Designing a minibinder for a Flammeovirga DUF3828 protein

The target is a DUF3828 domain-containing protein from Flammeovirga.

Target sequence: MSKIFLSIFISLNIFTIQQPKDTVLEFYDWYINKGGQNILNIIYVEKENGMTGLNLIEIENELTKSGFFTQELITTYIASFANCNEKLTHLKYSDYLKIEDIFDLEELACGVQYPYWIGDSMEDPKVFKAEKMVKLDSTTEHVTIFFPDALLRLNVELKYQNKKWLINSIK

Starting binder sequence: MEDFIKEVNKFFKKWKKKYIKDPDFKKALFILLKIVKELKEKGLDDEELEYYKAILEKIAKKKGEEEFIEDMKEIFKELEKEN

The two are predicted to dock like this:
């Protein structure tokens, strides 16, 4: 067992260690370039009682399946639609389908908010990079993600949980 | 303003059935709603107008349907009358 073999083994282990910024870059690549926005698309659906709701169970499942997020983020994100989803329980899905005026849709557009995980950007950014990393403690790091095309910076908080760096908030 | 809003509603009514779940369609509707709100509150300057038109044009070209693109052009014609 030579120094060369030990050196290769150490390098392989270092190469596979995920850093907080790696989670952020992998998420945004998935979100922007690999269909993540379509997967997380919130839509109006028919409930069993014929009323309208949001596809929040599907969204919660897809957020969980993606592996990028803490449970705290997932719970908070889904809860942010609770008021809207409650209002929709009083609307028949057949009546939703009959809406032909965009202002009537706007009154229901509580779940059609455009993706805010790229800020106010109305265009999908082509380029993004981890610009600044601030370790707050052994289990918490903030990453500034920068989108040069949009001159947009978001602060991503990551938490170390279950042997993985997970996104806990995006602001 | 009435003619612009009528054209937007015509577009929504025509394409809703096909694109009700399409994120690009939702984005286009969101931008159109934002345009109407800003026209009502403060108006749009030429830079803002061209910015919104550019994004809507990119969305329409991304969908790739000639009829959808032409319908968006009709919206642009009515929008230009507001400025």
């Amino acid at each position: 067992m030579s120094k060369i073999f030990l050196s290769i083994f150490i390098s392989l282990n270092i190469f596979t260690i995920q850093q907080p910024k790696d989670t952020v870059l992998e998420f945004y690549d998935w979100y922007i370039n690999k269909g993540g926005q379509n997967i997380l698309n919130i839509i109006y659906v028919e409930k069993e009682n014929g009323m309208t709701g949001l596809n929040l169970i599907e969204i919660e499942n897809e957020l969980t399946k993606s592996g990028f997020f803490t449970q705290e983020l997932i719970t908070t994100y889904i809860a942010s639609f609770a008021n809207c989803n409650e209002k929709l329980t009083h609307l028949k899905y057949s009546d939703y389908l009959k809406i032909e005026d965009i202002f009537d849709l706007e009154e229901l557009a509580c779940g059609v908010q455009y993706p805010y995980w790229i800020g106010d950007s109305m265009e999908d950014p082509k380029v993004f990079k981890a610009e600044k990393m601030v370790k707050l403690d052994s289990t918490t790091e903030h990453v500034t993600i920068f989108f040069p095309d949009a001159l947009l910076r978001l602060n991503v908080e990551l938490k170390y949980q279950n042997k993985k760096w997970l996104i806990n908030s995006i602001k | 303003m009435e003619d612009f809003i009528k054209e937007v509603n015509k577009f929504f009514k025509k394409w809703k059935k096909k694109y009700i779940k399409d994120p690009d369609f939702k984005k286009a509707l969101f931008i159109l709603l934002k345009i109407v709100k800003e026209l009502k509150e403060k108006g749009l300057d030429d830079e803002e107008l061209e910015y919104y038109k550019a994004i809507l044009e990119k969305i329409a070209k991304k969908k790739g349907e000639e009829e959808f693109i032409e319908d968006m052009k009709e919206i642009f014609k009515e929008l230009e009358k507001e400025n």

All structures and binding outcomes here are computed predictions, with no experimental measurements behind them.

The first candidate makes the replacements Lys26Ser/Leu33Lys in helix 2 of the starting binder, our initial baseline. Lys26 hydrogen-bonds to the target's Asn41 and Ile42 backbone and touches Val112, while Leu33 rests against target Ile102 and Glu106. Edited this way, the binder is predicted to bind less strongly. Lys33 forms a salt bridge with Glu106, but Ser26 only grazes Asn41. The new charge pair may not repay the lost hydrogen bonds, and the baseline stays.

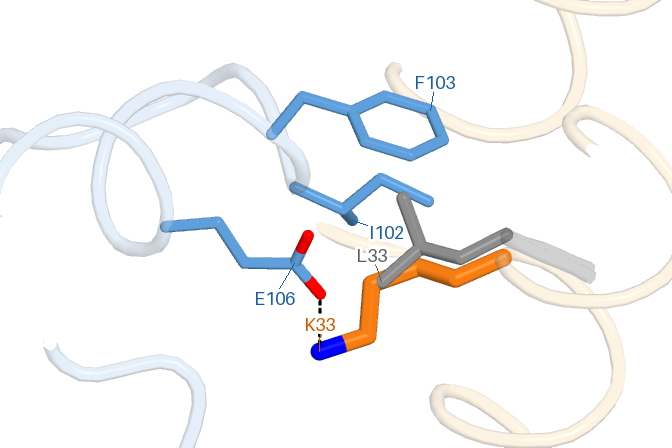
Leu33Lys beside target Ile102, Phe103 and Glu106, with the old side chain gray, the new one orange and target residues blue. Here and below, any dashes link polar atoms that lie close in one sampled model; the discussion ignores those that don't recur across predictions.

Lys34Met/Lys37Glu also changes helix 2, where Lys34 leans on target Met122 and Lys37 forms a salt bridge with target Glu106. Think of this pair as a large downgrade to predicted binding. The binder can no longer be placed reliably, so its new contacts are unknown. Repulsion between Glu37 and the target's Glu106 is a plausible cause.

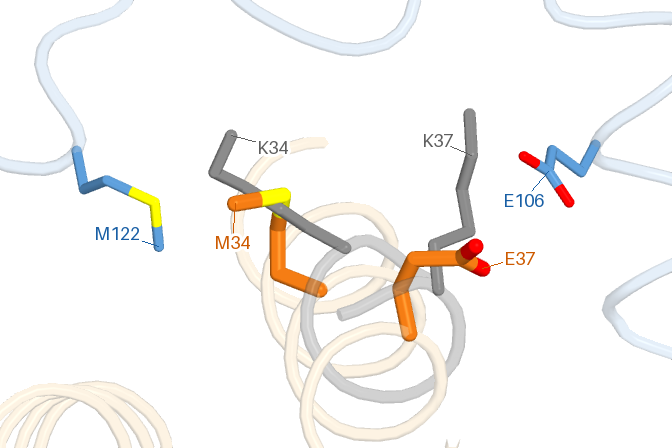
Lys37Glu and Lys34Met with target Glu106 and Met122.

Next comes Lys13Ala/Ile20His. Lys13, in helix 1, pairs with the charge of target Glu100, and Ile20, in the following loop, touches target Tyr96. With these replacements, the modelled complex seems more tightly bound, and this candidate becomes the baseline. Ala13 still touches Glu100, His20 brushes target Tyr93, Tyr96 and Leu97, and binder Phe12 gains target Ile102. The salt bridge appears dispensable, and a polar ring may suit the tyrosines, though neither replacement can be credited alone.

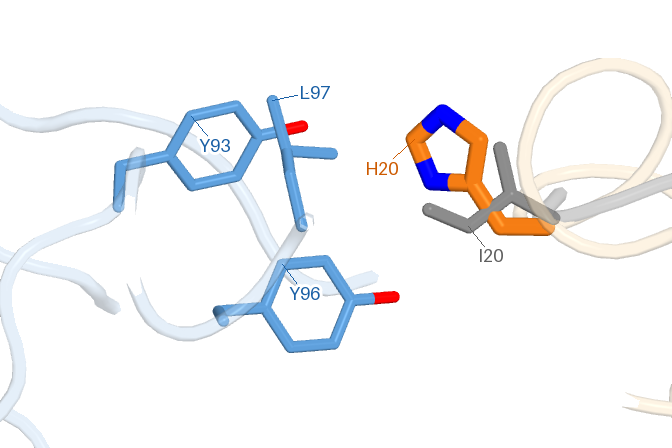
Ile20His near target Tyr93, Tyr96 and Leu97.

Ile5Val/Asp24Tyr shortens a helix 1 residue lying against target Phe103 and replaces a helix 2 residue with no lasting target contact. Under this variant, interaction with the target is expected to be disfavoured. Val5 keeps Phe103 and Tyr24 only skims target Asp124, while binder Pro23 and Tyr52 lose target Asn41 and Met122, respectively. These losses suggest a shift in how the binder sits.

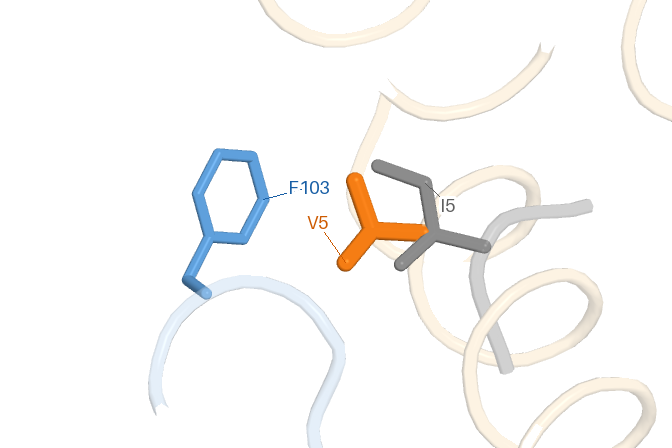
Ile5Val next to target Phe103.

In Phe12Ile/Pro23Leu, the outgoing phenylalanine of helix 1 spans target Ile99, Glu100, Asp101, Ile102 and Leu105, and the proline opening helix 2 meets target Asn38 and Asn41. If the binder takes both replacements, it is predicted to bind far less strongly. No dependable bound arrangement emerges. Removing a broad ring and a rigid proline together may disturb the fit, but there are no contacts to confirm this.

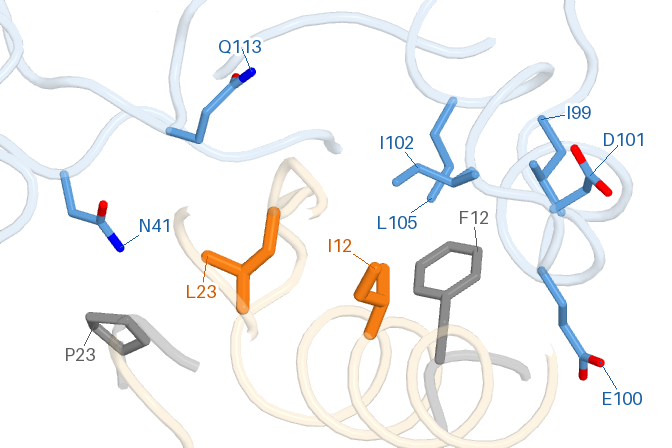
Phe12Ile and Pro23Leu among target Asn41, Ile99, Glu100, Asp101, Ile102, Leu105 and Gln113.

Phe12Ile/Asp22Ser removes the same ring, along with a loop aspartate that has no regular partner on the target. Count this as a downgrade to computed binding. Ile12 retains target Glu100, Ile102 and Leu105 but misses Ile99 and Asp101, and binder Lys21 loses its backbone hydrogen bond to target Asn41. In this setting, the smaller side chain may seat the binder less well.

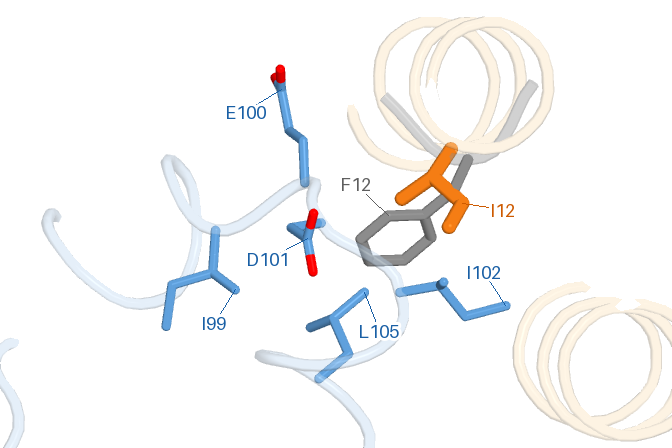
Phe12Ile facing target Ile99, Glu100, Asp101, Ile102 and Leu105.

Tyr51Lys/Ile55Gln moves to helix 3, where both old residues touch target Met122 and Ile55 also meets Glu123. With this pair, the predicted complex seems more loosely bound. Gln55 keeps its neighbours, but Lys51 makes no sustained contact. The target's methionine probably prefers nonpolar cover to these polar side chains.

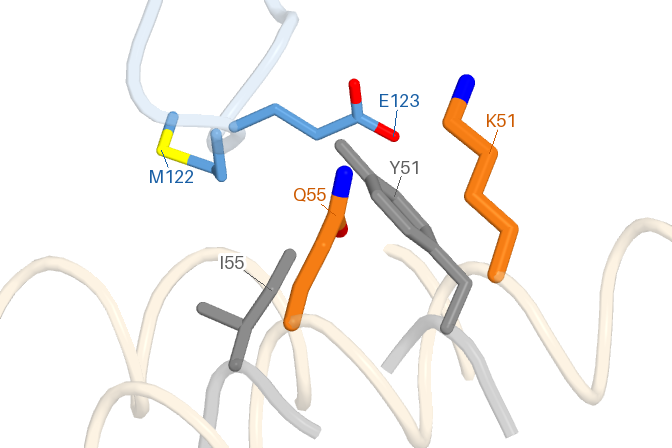
Ile55Gln and Tyr51Lys around target Met122 and Glu123.

Now consider Lys21Ile/Val36Ile. Loop residue Lys21 lies along target Ile43 and bonds through its backbone to Asn41, while Val36 in helix 2 touches target Phe103. Under this variant, the computed interaction is strongly disfavoured. The binder's position becomes uncertain, so contacts cannot explain the result. A branched residue might strain the loop, or added bulk might crowd Phe103.

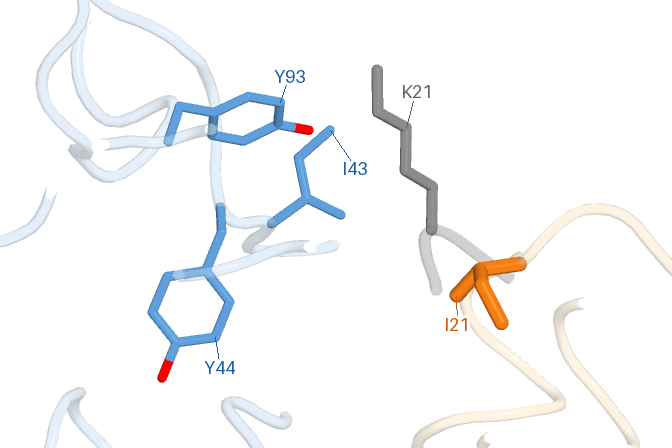
Lys21Ile laid onto the baseline's pose, with target Ile43, Tyr44 and Tyr93.

Asn9Asp/Lys16Leu alters helix 1. Asn9 hydrogen-bonds to target Asp101 and the Ile102 backbone, and Lys16 to the backbone of target Ile99. So edited, the binder is expected to bind much less strongly. Asp9 keeps the backbone bond but brings a negative charge close to Asp101. Leu16 touches target Tyr96 and Leu97, yet its side chain cannot donate a hydrogen bond. Both the repulsion and the lost bonding probably contribute.

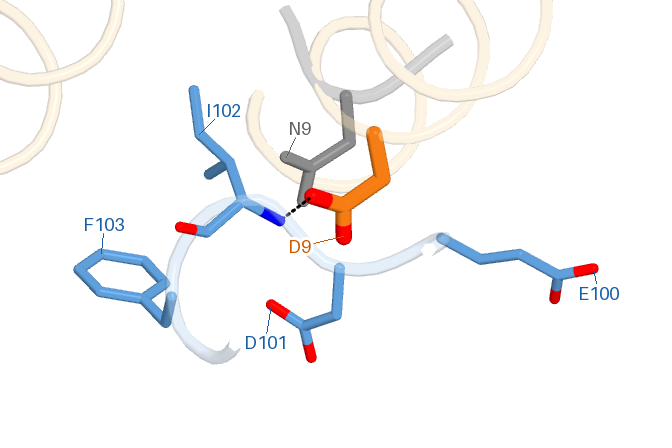
Asn9Asp beside target Glu100, Asp101, Ile102 and Phe103.

Lys27Gly/Val36Gln returns to helix 2, where Lys27 forms a salt bridge with target Asp124 and Val36 sits against target Phe103. Regard this as a major downgrade to predicted binding. The candidate finds no well-defined position on the target. Glycine removes the charge and tends to destabilise helices, while glutamine puts a polar group where a nonpolar one served, so either could be responsible.

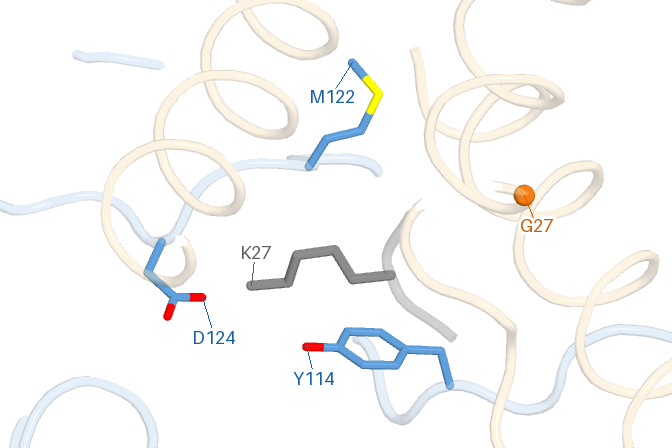
Lys27Gly laid onto the baseline's pose, with target Tyr114, Met122 and Asp124.

Asn9Ser/Ile55Thr shortens the asparagine bonded to target Asp101 and the Ile102 backbone, and the isoleucine touching target Met122 and Glu123. With these replacements, the modelled complex seems far more loosely bound. Ser9 bonds only to Asp101, and Thr55 keeps only Met122, although new contacts form elsewhere. Both candidates lacking Asn9 fare badly, which suggests that its amide, at once donor and acceptor, matters. Each carries a second replacement, however.

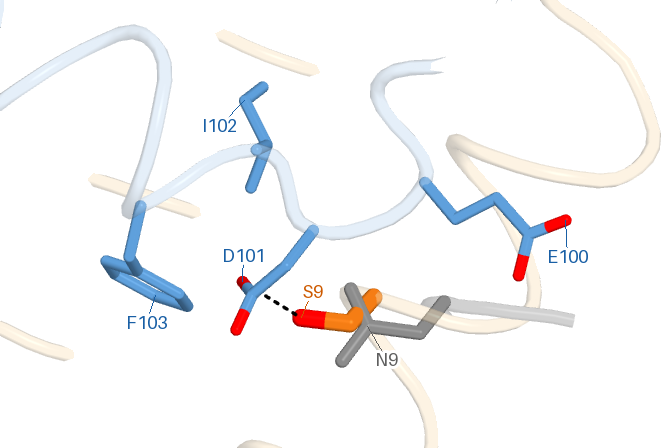
Asn9Ser with target Glu100, Asp101, Ile102 and Phe103.

Pro23Leu/Leu49Lys replaces the proline beside target Asn38 and Asn41, and a helix 3 leucine with no persistent target contact. Under this variant, interaction is predicted to be favoured, and both replacements join the baseline. Leu23 extends to target Gln37 while keeping both asparagines. Binder Lys16 settles against target Ile99 and Glu100, and His20 bonds to target Tyr96. Leucine's reach may help, but Pro23Leu fared poorly alongside Phe12Ile, and an indirect benefit from Lys49 remains possible.

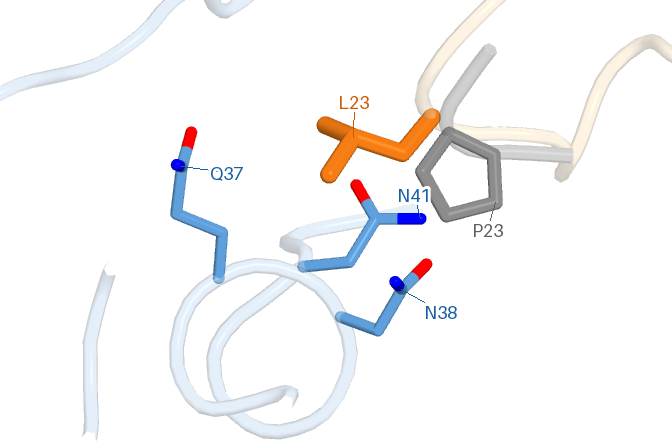
Pro23Leu against target Gln37, Asn38 and Asn41.

Phe12Ile/Lys26Leu again removes the ring spanning target Ile99 to Ile102 and Leu105, now with the lysine that bonds to target Asn41 and the Ile42 backbone and touches Gln113. Think of this as an upgrade to predicted binding, carried forward into the baseline. Ile12 touches Glu100, Ile102 and Leu105, while Leu26 lightly meets target Asn41, Ile42, Ile43 and Val112. Binder Lys16 shifts to bond with the target's Tyr96 backbone. Leucine may suit its largely nonpolar surroundings, though the contacts explain little. Since Phe12Ile appeared in two losing candidates, its effect probably depends on the accompanying residues.

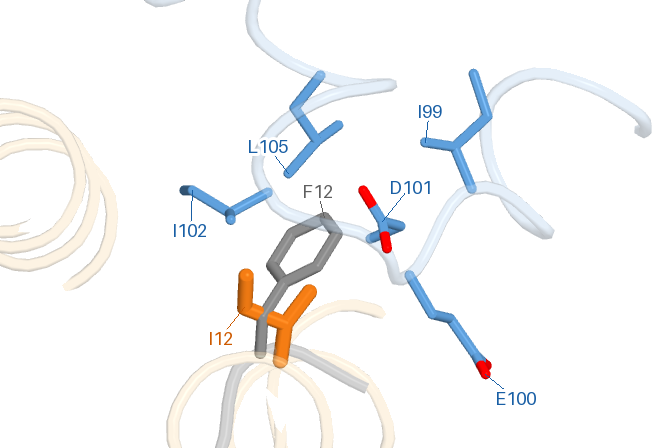
Phe12Ile amid target Ile99, Glu100, Asp101, Ile102 and Leu105.

Lys16Leu/Leu26Val replaces the lysine now bonded to the backbone of target Tyr96, Leu97 and Ile99, and trims the leucine skimming target Asn41 to Ile43 and Val112. After these replacements, the binder is predicted to bind far less strongly. Leu16 touches those backbone partners without hydrogen bonding, and Val26 only grazes Ile43. This second setback involving Leu16 suggests that the target's backbone carbonyls need lysine's charged tip, although Val26 may share the cost.

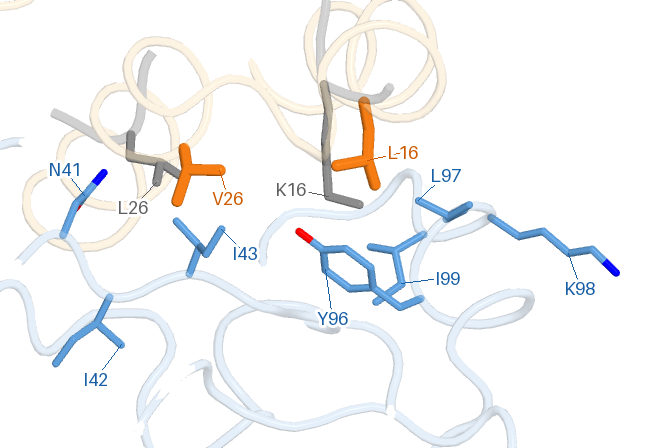
Lys16Leu and Leu26Val with target Asn41 to Ile43 and Tyr96 to Ile99.

In Asp22Thr/Leu33Ile, the old loop aspartate just reaches target Asn41, and Leu33 contacts target Ile102, Glu106 and Val112. With this pair, the computed complex seems more loosely bound. Thr22 remains peripheral, while Ile33 trades Val112 for target Leu105. The salt bridge to Glu106 passes from binder Lys37 to Lys40, and His20 loses a hydrogen bond to target Tyr93. Branching nearer the backbone may nudge helix 2 out of place.

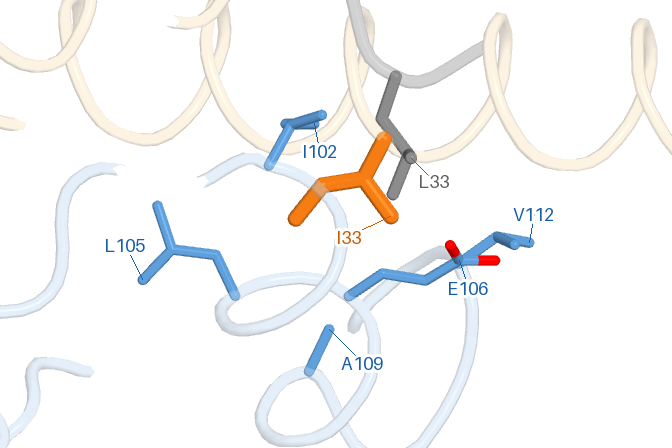
Leu33Ile among target Ile102, Leu105, Glu106, Ala109 and Val112.

Lys21Leu/Leu33Phe enlarges that same leucine and replaces the loop lysine beside target Asn41 and Ile43. Under this variant, interaction is expected to be heavily disfavoured. Leu21 preserves the old contacts. Phe33 gains target Leu105 and Ala109 but loses Val112, and binder Lys37 loses its salt bridge to target Glu106. The ring may be too bulky here, though a cost from removing the charge at position 21 cannot be excluded.

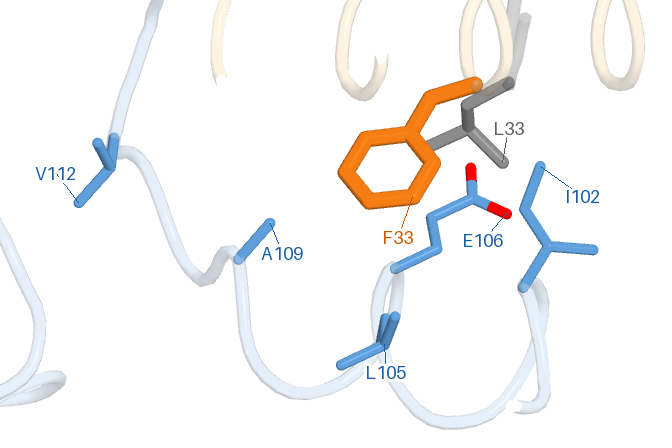
Leu33Phe facing target Ile102, Leu105, Glu106, Ala109 and Val112.

Leu29Gln/Lys40Ser changes helix 2, where Leu29 nestles among target Ile102, Leu105 and Val112, and Lys40 lies against target Phe103. Edited this way, the binder is predicted to bind less strongly. Gln29 keeps only Leu105, and Ser40 has no stable contact. A polar amide probably suits this hydrophobic patch poorly, and serine seems too short to reach the ring.

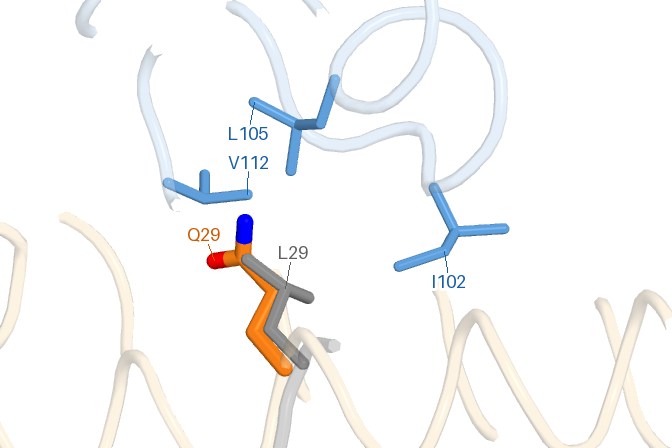
Leu29Gln near target Ile102, Leu105 and Val112.

The best design overall carries Phe12Ile/Lys13Ala/Ile20His/Pro23Leu/Lys26Leu/Leu49Lys. It is predicted to bind far better than the starting binder, with a confidently modelled interface.

Final binder sequence: MEDFIKEVNKFIAKWKKKYHKDLDFLKALFILLKIVKELKEKGLDDEEKEYYKAILEKIAKKKGEEEFIEDMKEIFKELEKEN

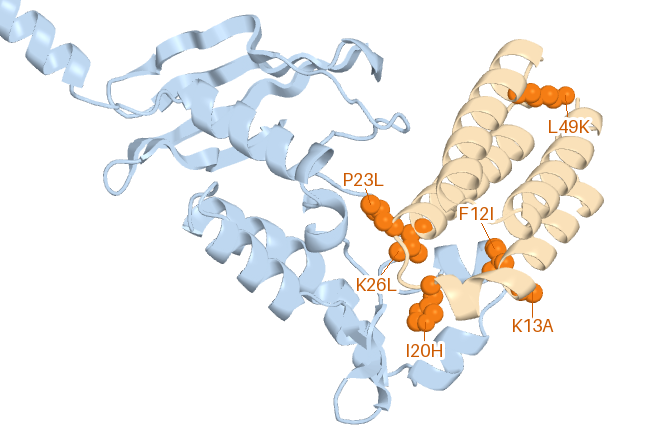
The whole final complex, with the target pale blue, the binder pale orange and side chains that differ from the start as orange spheres.

The predictions favour a binder that covers the target's Ile102, Phe103, Leu105 and Val112 with aliphatic side chains, here Ile5, Val8, Ile12, Leu29, Leu33 and Val36. A second nonpolar group, binder Ile31, Tyr51, Tyr52 and Ile55, surrounds target Met122. Binder His20 faces target Tyr93, and Leu23 and Leu26 lie near target Asn41. These three and Ile12 are supported only in combination with other replacements.

The favoured polar contacts are specific: an amide at binder position 9 for target Asp101 and the Ile102 backbone, and a lysine at 16 for the backbone of target Tyr96, Leu97 and Ile99. Binder Lys21 lies along target Ile43, while Lys27, Lys37, Lys58 and Lys62 complement the target's acidic Glu106, Glu123 and Asp124. With the caution that every candidate changes two residues, the predictions argue against acids facing target Asp101 or Glu106, polar replacements over the hydrophobic patches, removing the hydrogen-bonding groups at binder positions 9 and 16, and reshaping the binder's Leu33 or Val36.